Nanobody variants against a beetle peptidoglycan-recognition protein

A surface that mixes charged and greasy side chains poses a chemical problem: a binder must cover the nonpolar patches without stripping water from charges it cannot pair with. This site on peptidoglycan-recognition protein 1 from Holotrichia diomphalia presented such a mixture, spread across helices, loops and the N-terminal segment. All structures and outcomes here were computed, and none was checked by experiment.

Target sequence: TRSGPDLCPTIISKRDWGGNAALRVGYTSKPLERVVIHHTVTPECANEARCSSRMVSMQNYHMDELGYDDISYNFVIGGDGRVYEGVGWHKKGSHSPGWDSQSIGIAFIGDFTNKLPSREMLDAAKDLIVCAIELGELTRGYKLLGARNVKATKSPGDKLYREIQNWEGFTRRP

Starting nanobody: DVQLVESGGGLVQAGGSLRLSCAASGFTFSLYAMYWGRQAPGKGREWVSGISAFSGRTAYASSVKGRFTISRDNAKNTLYLQMNNLKPEDTALYYCARADVGEGGYSGNFYWGQGTQVTVSS

Folding the sequences together gives this model.
């Protein structure tokens, strides 16, 4: 029985943005209780072709230079307002040591220390979180954190960090 | 308690327009995707339209695309359905709805309002 019209954001699949398969896959048990927000500190992109290229470059860097089994994040928000599949649902990322098996990592492409992501980017991330709850991937009482709350980093950048403090579920305590 | 109260239904001639409203209370409206459904006499309930919580993403049943527009006003906790170029087959009891999401996700159930009757005469 269908749950109604599908209102989840369109997610550009790893296949569609040209990603390589993971070397190994670790799985998570749903529902997860945490969302961790990151920024990538890489050049922005304004359309699907450019954002797909950013995703390919990021995956190559994570796998070839950092030695990860796949791109580090579960999902990535492009400057075009689209959601790009990283490791995706049910799978363990490599974005927050000690927390990867207990969280969904969402990264915004760009550097958001001194500026906010666009309204379109912010809304896409928020709708993705709503979708995660509807799919049973995330608990309704989830904790929302910035990467700086779970590791030694300035991510997701000061401006974005101030913004997410106003988001449902925000906490500094993982 | 979740409460959804529809209004704005009535009798209208084919080709006419109506705007339905749904007043929501008992939950944080701005955090939920919202939906319209309808039930014609002697038929099962069917989905009409939905709207996302944040981005304004919308979806429509093929039978109403181009004629109906869903919208929301989060400041007023109100969901709307603008219905244009109405046809006799649009005659139905119209409901607004919110998904009933448990710990394991969407349960297959919805919270439904009482509905508002729309009757389109030829």
């Amino acid at each position: 029985t269908r749950s109604g019209p599908d209102l989840c954001p369109t997610i550009i699949s790893k296949r569609d943005w040209g990603g390589n398969a993971a070397l190994r896959v670790g799985y998570t048990s749903k529902p997860l209780e945490r969302v961790v927000i990151h920024h990538t500190v890489t050049p922005e992109c304004a359309n699907e072709a450019r954002c797909s290229s950013r995703m390919v470059s990021m995956q190559n860097y994570h796998m070839d230079e950092l030695g990860y089994d796949d791109i580090s994040y579960n999902f990535v928000i492009g400057g075009d307002g689209r959601v790009y599949e990283g490791v995706g649902w049910h799978k363990k990322g490599s974005h927050s040591p000690g927390w990867d098996s207990q969280s969904i990592g969402i990264a915004f492409i760009g550097d958001f220390t001194n500026k906010l992501p666009s309204r379109e980017m912010l809304d896409a991330a928020k709708d993705l979180i709503v979708c995660a709850i509807e799919l049973g991937e995330l608990t309704r009482g989830y904790k929302l954190l910035g990467a700086r709350n779970v590791k030694a980093t300035k991510s997701p950048g000061d401006k974005l960090y101030r913004e997410i403090q106003n988001w449902e579920g925000f906490t500094r305590r993982p | 308690d979740v409460q959804l109260v529809e209004s704005g239904g009535g009798l209208v001639q084919a080709g006419g327009s109506l705007r339905l409203s749904c007043a929501a209370s008992g939950f944080t409206f701005s955090l939920y995707a919202m939906y319209w459904g309808r039930q014609a006499p002697g038929k099962g309930r069917e989905w009409v339209s939905g709207i996302s919580a944040f981005s304004g993403r919308t979806a429509y049943a093929s039978s109403v695309k181009g004629r109906f527009t869903i919208s929301r006003d989060n400041a007023k906790n109100t969901l709307y359905l603008q219905m244009n170029n109405l046809k006799p087959e649009d005659t139905a009891l119209y409901y607004c709805a919110r998904a009933d999401v448990g710990e394991g996700g969407y349960s297959g159930n919805f919270y439904w309002g009482q509905g508002t009757q729309v009757t389109v005469s030829s």

Numbering is sequential along each chain and follows no antibody scheme. Each round edited the running best and was compared with it.

Round 1. S55T probably ranked worse than the starting design, which was retained. In the binder's CDR2, Ser55 had hydrogen-bonded to target Asp127 through both side chain and backbone. The variant adopted a different pose, with Thr55 resting against target Asp64 and bonding to it backbone to backbone. Threonine's extra methyl group may have fitted poorly in the original arrangement.

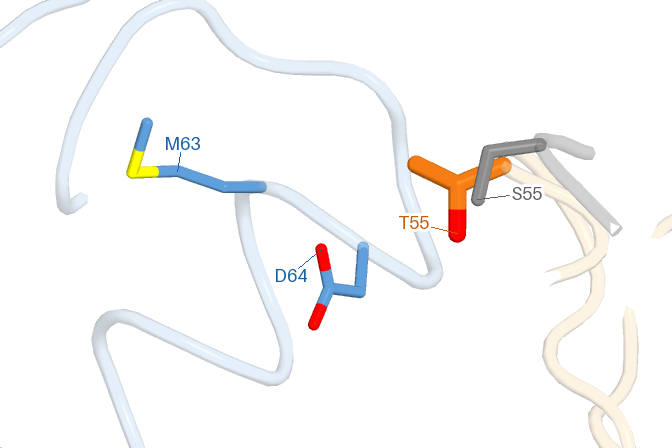
S55T near target Met63 and Asp64, with the old binder laid onto the new pose, the old side chain gray, the new one orange and target residues blue. The close-ups each come from a single predicted structure, whose polar contacts are dashed; a bond that most other predictions lack is treated as absent in the text.

Round 2. A33N ranked far better and became the running best. In CDR1, Ala33 had only grazed target Leu7 and Glu134, whereas Asn33 packed against both and hydrogen-bonded to the glutamate. Binder Tyr35 also settled against Glu134, and binder Gly102 gained a bond between its backbone and that of target Arg140. The amide plausibly filled a gap while giving the carboxylate a hydrogen-bond donor.

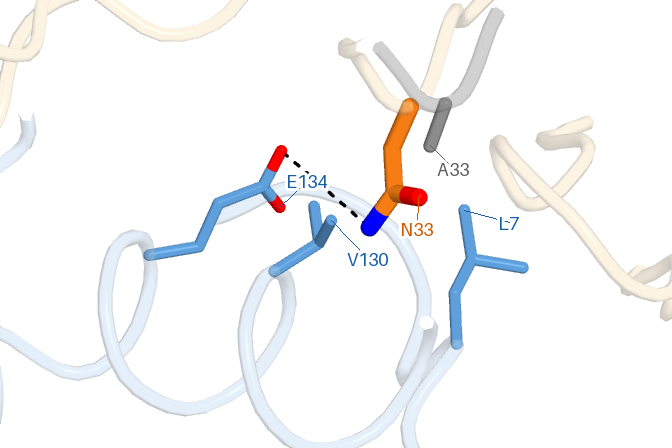
A33N with target Leu7, Val130 and Glu134.

Round 3. G102L left the ranking about the same and was not kept. This CDR3 position lost its backbone bond to target Arg140, which leucine merely brushed. Among other shifts, binder Tyr32 gained a hydrogen bond to that arginine, perhaps offsetting the loss.

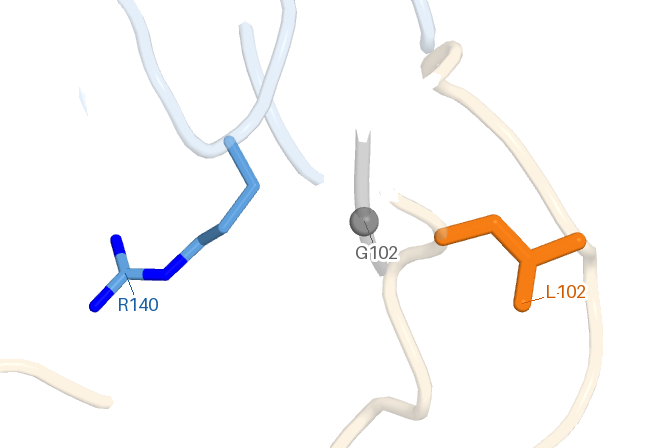
G102L beside target Arg140.

Round 4. I51L/F54N/V101L underperformed in silico by a wide margin and was discarded. In CDR2, Phe54 had lain across target Asp123, Lys126, Asp127 and Val130. Asn54 added a hydrogen bond to Asp127 but no longer reached Val130. Binder position 51 stayed marginal, Leu101 added contact with target Glu134, and binder Gly102 lost its bond to target Arg140. Removing aromatic cover from the helix was a plausible cause, though the edits were not separated.

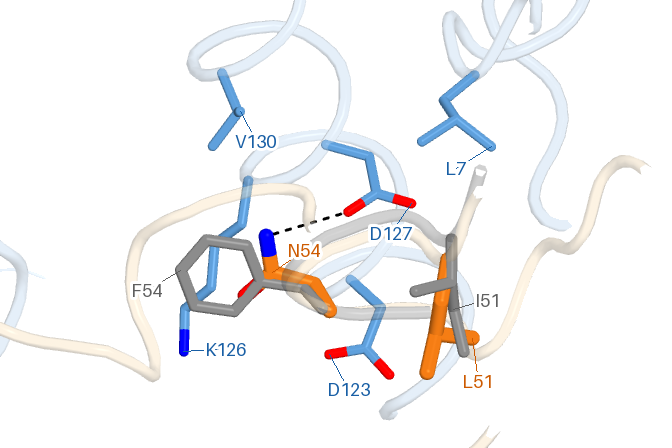
F54N and I51L with target Leu7, Asp123, Lys126, Asp127 and Val130.

Round 5. A53R/F54A/T58W/G104M ranked far lower and was dropped. No reliable pose emerged, so new contacts could not be assigned. Alanine removed the binder's Phe54 ring from the target helix, while the other edits put bulky side chains where small residues had scarcely met the target. Lost packing, crowding or both could have been responsible.

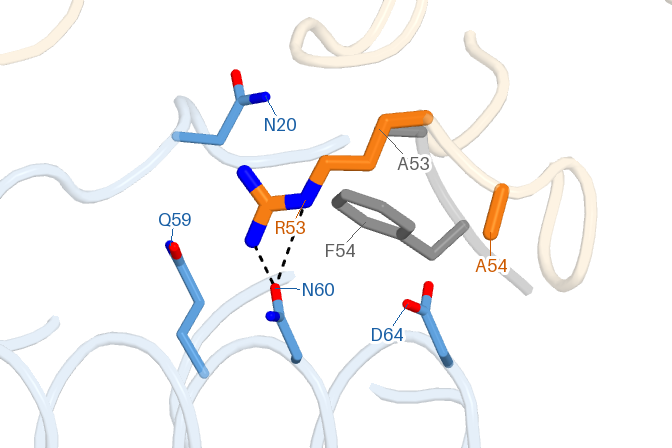
F54A and A53R near target Asn20, Gln59, Asn60 and Asp64, with the old binder laid onto the new pose.

Round 6. I51Y/F54Y/S55T ranked far worse, leaving the running best unchanged. Again the binder could not be placed with confidence. Although the changes at 54 and 55 were chemically conservative, they altered CDR2 residues that had bonded to target Asp127. Together with round 1, this suggested a closely fitted loop, though the larger residue at 51 may also have mattered.

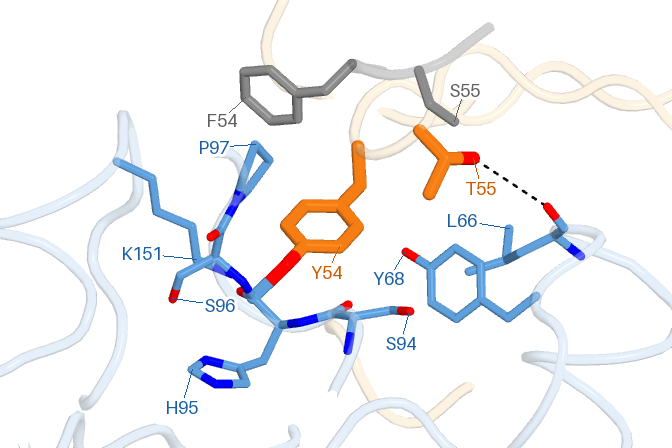
F54Y and S55T near target Leu66, Tyr68, His95 and Pro97, with the old binder laid onto the new pose.

Round 7. A99F/V101A/G104D slightly outperformed the running best in silico and was carried forward. In CDR3, Phe99 kept alanine's contact with target Glu134 and also reached Arg2, while the smaller Ala101 retained target Ile133 but let go of Arg140. Binder Asp104 only skimmed target Lys30 and Pro31, although neighboring Gly105 and Tyr106 now engaged that lysine. Aromatic rings pack well against arginine, and aspartate suits a positive neighborhood, so either may have helped.

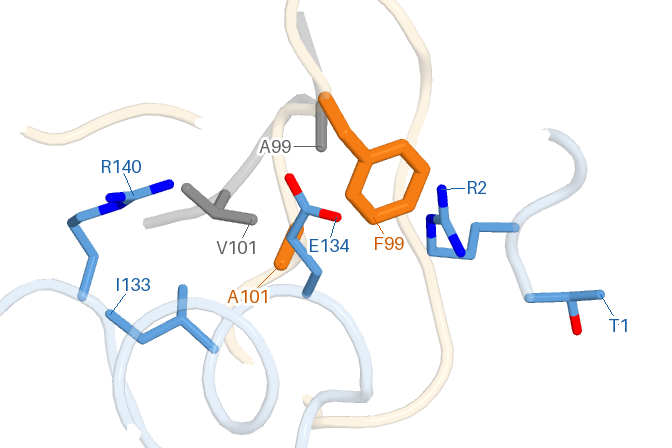
A99F and V101A with target Arg2, Ile133, Glu134 and Arg140.

Round 8. L31N/G102S/G108S/F110W ranked about level and was set aside. In CDR1, Asn31 replaced leucine's packing against target Glu168 with a hydrogen bond. In CDR3, Trp110 gave up phenylalanine's contact with target Ser3, and the new serines made little or no contact. Binder Trp47 picked up target Thr1, so gains and losses may have cancelled.

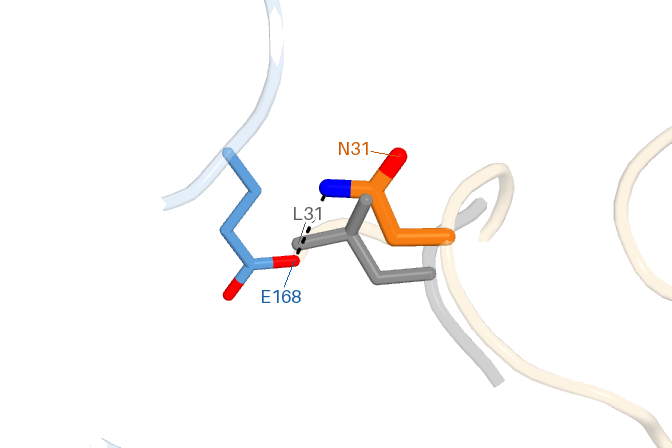
L31N beside target Glu168.

Round 9. L31N/G102S/G108S/F110Y made no clear difference and was not adopted. Binder Tyr110 hydrogen-bonded to the backbone of target Gly4, but Asn31 now only grazed target Val130 and Glu168. Since the same asparagine had bonded to Glu168 in round 8, that interaction seemed loosely held.

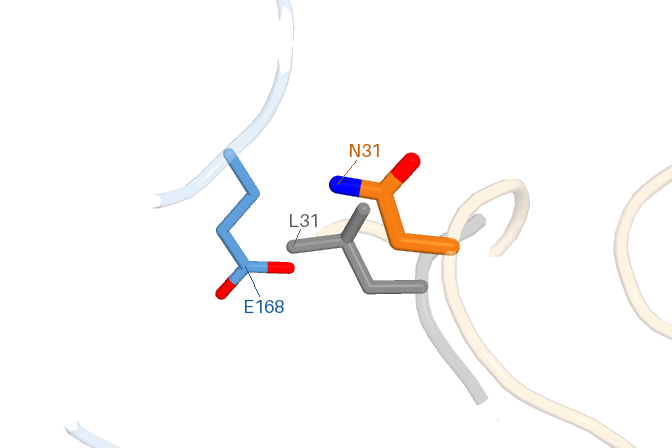
L31N with target Glu168.

Round 10. N33Y ranked about the same, so asparagine stayed. Binder Tyr33 still packed against target Leu7 and Glu134 and extended to Cys8, Val130 and Cys131, exchanging the Glu134 hydrogen bond for bonds to the backbone of Asp127 and Cys131. Meanwhile, binder Tyr35 lost its packing against Glu134, and binder Phe54 drew away from Val130. The larger ring apparently gained contacts at its neighbors' expense.

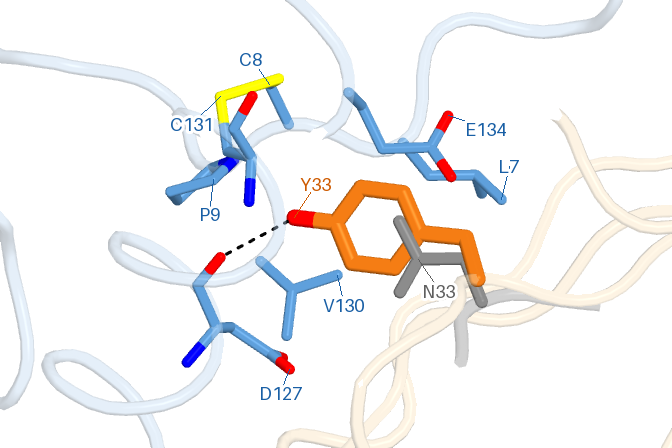
N33Y among target Leu7, Cys8, Asp127, Val130, Cys131 and Glu134.

Round 11. With G105T the ranking hardly moved, and the edit was not kept. The CDR3 glycine's backbone bond to target Lys30 gave way to threonine packing against Lys30 and Gly136, while binder Tyr106 slipped off the lysine. This looked like an even trade.

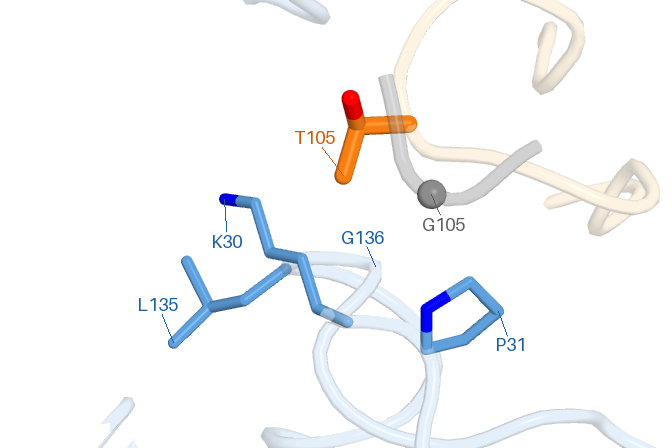
G105T with target Lys30, Pro31, Leu135 and Gly136.

Round 12. D100N/G102S/Y106R/F110W ranked slightly higher and became the running best. In CDR3, Arg106 lay against target Pro31, whereas tyrosine had contacted Lys30. Binder Trp110 touched the target's N-terminal segment more lightly than phenylalanine had. Binder Asn100 and Ser102 just brushed target Arg140, but between them Ala101 gained a backbone hydrogen bond to it while losing target Ile133. The loop may have seated better as a whole, and no single edit could be credited.

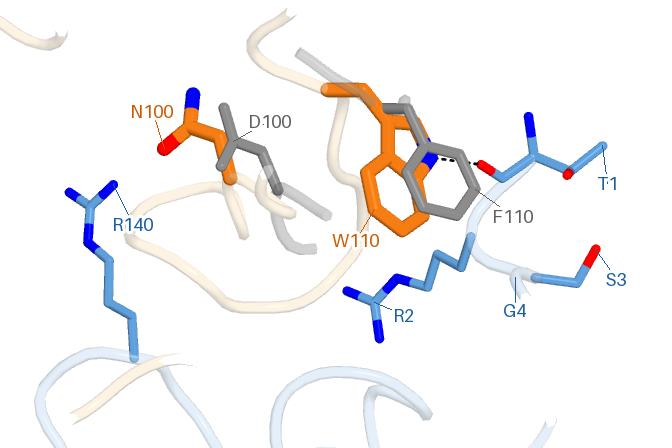
F110W and D100N with target Arg2, Ser3, Gly4 and Arg140.

Round 13. E103Y ranked on a par with the running best and was left behind. Both glutamate and tyrosine made only glancing contact with target Arg140, although binder Asn100 gained a hydrogen bond to it. This CDR3 position seemed too peripheral for its charge to matter much.

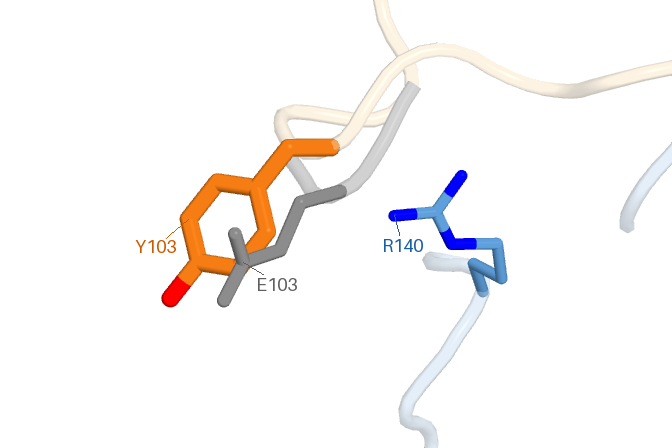
E103Y beside target Arg140.

Round 14. Y35F slightly underperformed in silico, so tyrosine remained. In CDR1, Tyr35 had packed against target Gly4, Pro5, Leu7 and Glu134 and hydrogen-bonded to the glutamate. Phenylalanine held only Pro5 and Leu7. Because the edit removed just a hydroxyl, it suggested a modest contribution from that group, through bonding or positioning the ring.

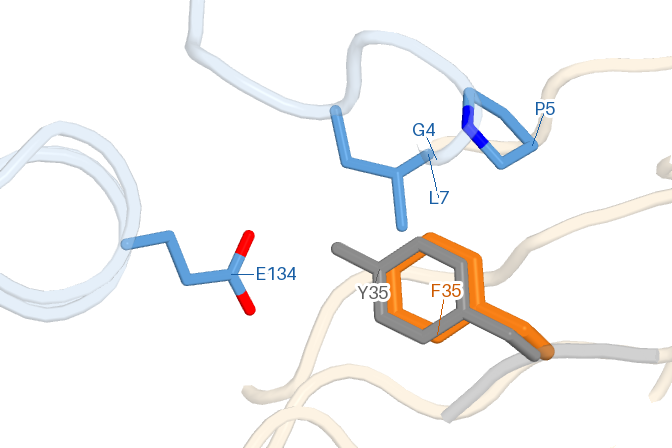
Y35F with target Gly4, Pro5, Leu7 and Glu134.

Round 15. Y35F/I51V/S107W/G108T ranked about the same and was not retained. Binder Phe35 again lacked the hydrogen bond but this time preserved tyrosine's packing, including target Gly4 and Glu134. Binder Thr108 reached target Thr1, while Val51 stayed marginal and Trp107 found no steady partner. The preserved and added packing may have made up for the missing hydroxyl.

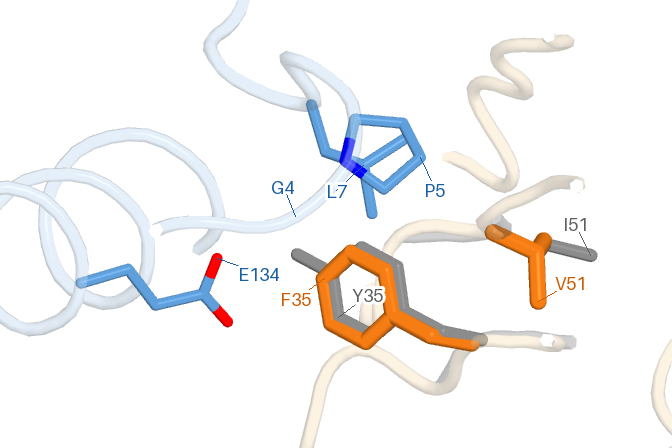
Y35F and I51V with target Gly4, Pro5, Leu7 and Glu134.

Round 16. L31N/F99L/E103V/N109T ranked worse and was rejected. Binder Leu99 kept target Glu134 but lost Arg2. Of the other edited residues, Asn31 bonded to target Glu168, and Val103 and Thr109 made little or no contact. Near target Arg140, binder Ala101 lost its backbone bond and binder Arg98 brought a like charge close. Since L31N had been tolerated in earlier combinations, the CDR3 edits were the likelier cause.

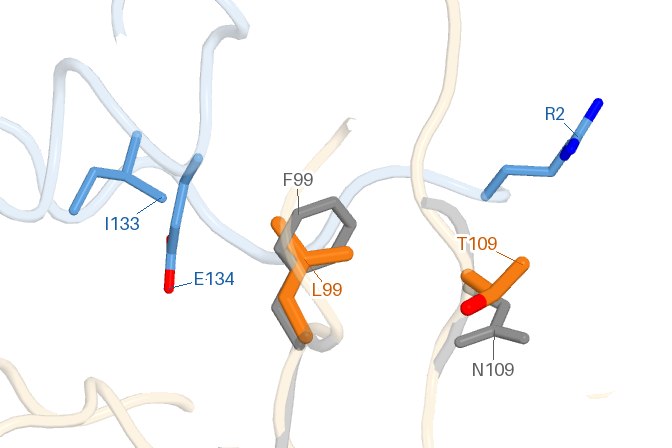
F99L and N109T with target Arg2, Ile133 and Glu134.

The overall best came from round 12 and carried A33N/A99F/D100N/V101A/G102S/G104D/Y106R/F110W. It ranked far better than the start, with a confidently predicted interface.

Final nanobody: DVQLVESGGGLVQAGGSLRLSCAASGFTFSLYNMYWGRQAPGKGREWVSGISAFSGRTAYASSVKGRFTISRDNAKNTLYLQMNNLKPEDTALYYCARFNASEDGRSGNWYWGQGTQVTVSS

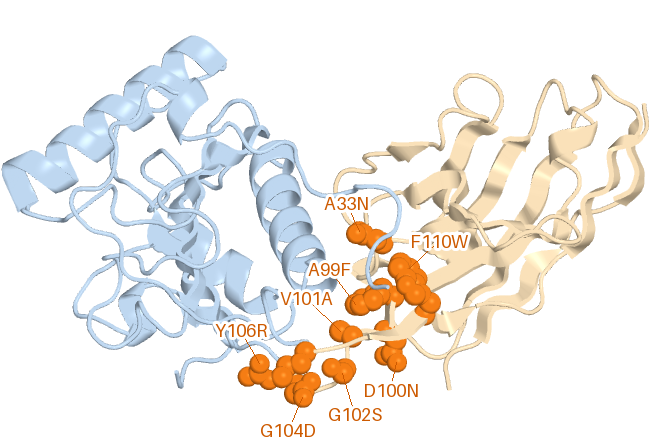
The whole final complex, with the target pale blue, the binder pale orange and side chains that differ from the start as orange spheres.

Against this target, the predictions favored nonpolar packing combined with neutral hydrogen-bond donors for target Asp127 and Glu134. Binder position 33 did best with a side chain able both to reach target Leu7 and to hydrogen-bond, with asparagine and tyrosine about equal. At binder position 35, tyrosine was mildly preferred to phenylalanine. In CDR2, the favored arrangement placed Phe54 across the helix and Ser52 and Ser55 on target Asp127, while binder Trp47 and Arg57 held the target's N-terminal segment. An aromatic residue at binder position 99 also appeared useful, though only combined edits supported this, and much of the remaining CDR3 tolerated change. The predictions argued against disturbing binder Phe54 and Ser55 and, more tentatively, against crowding CDR2 or bringing positive charge close to target Arg140.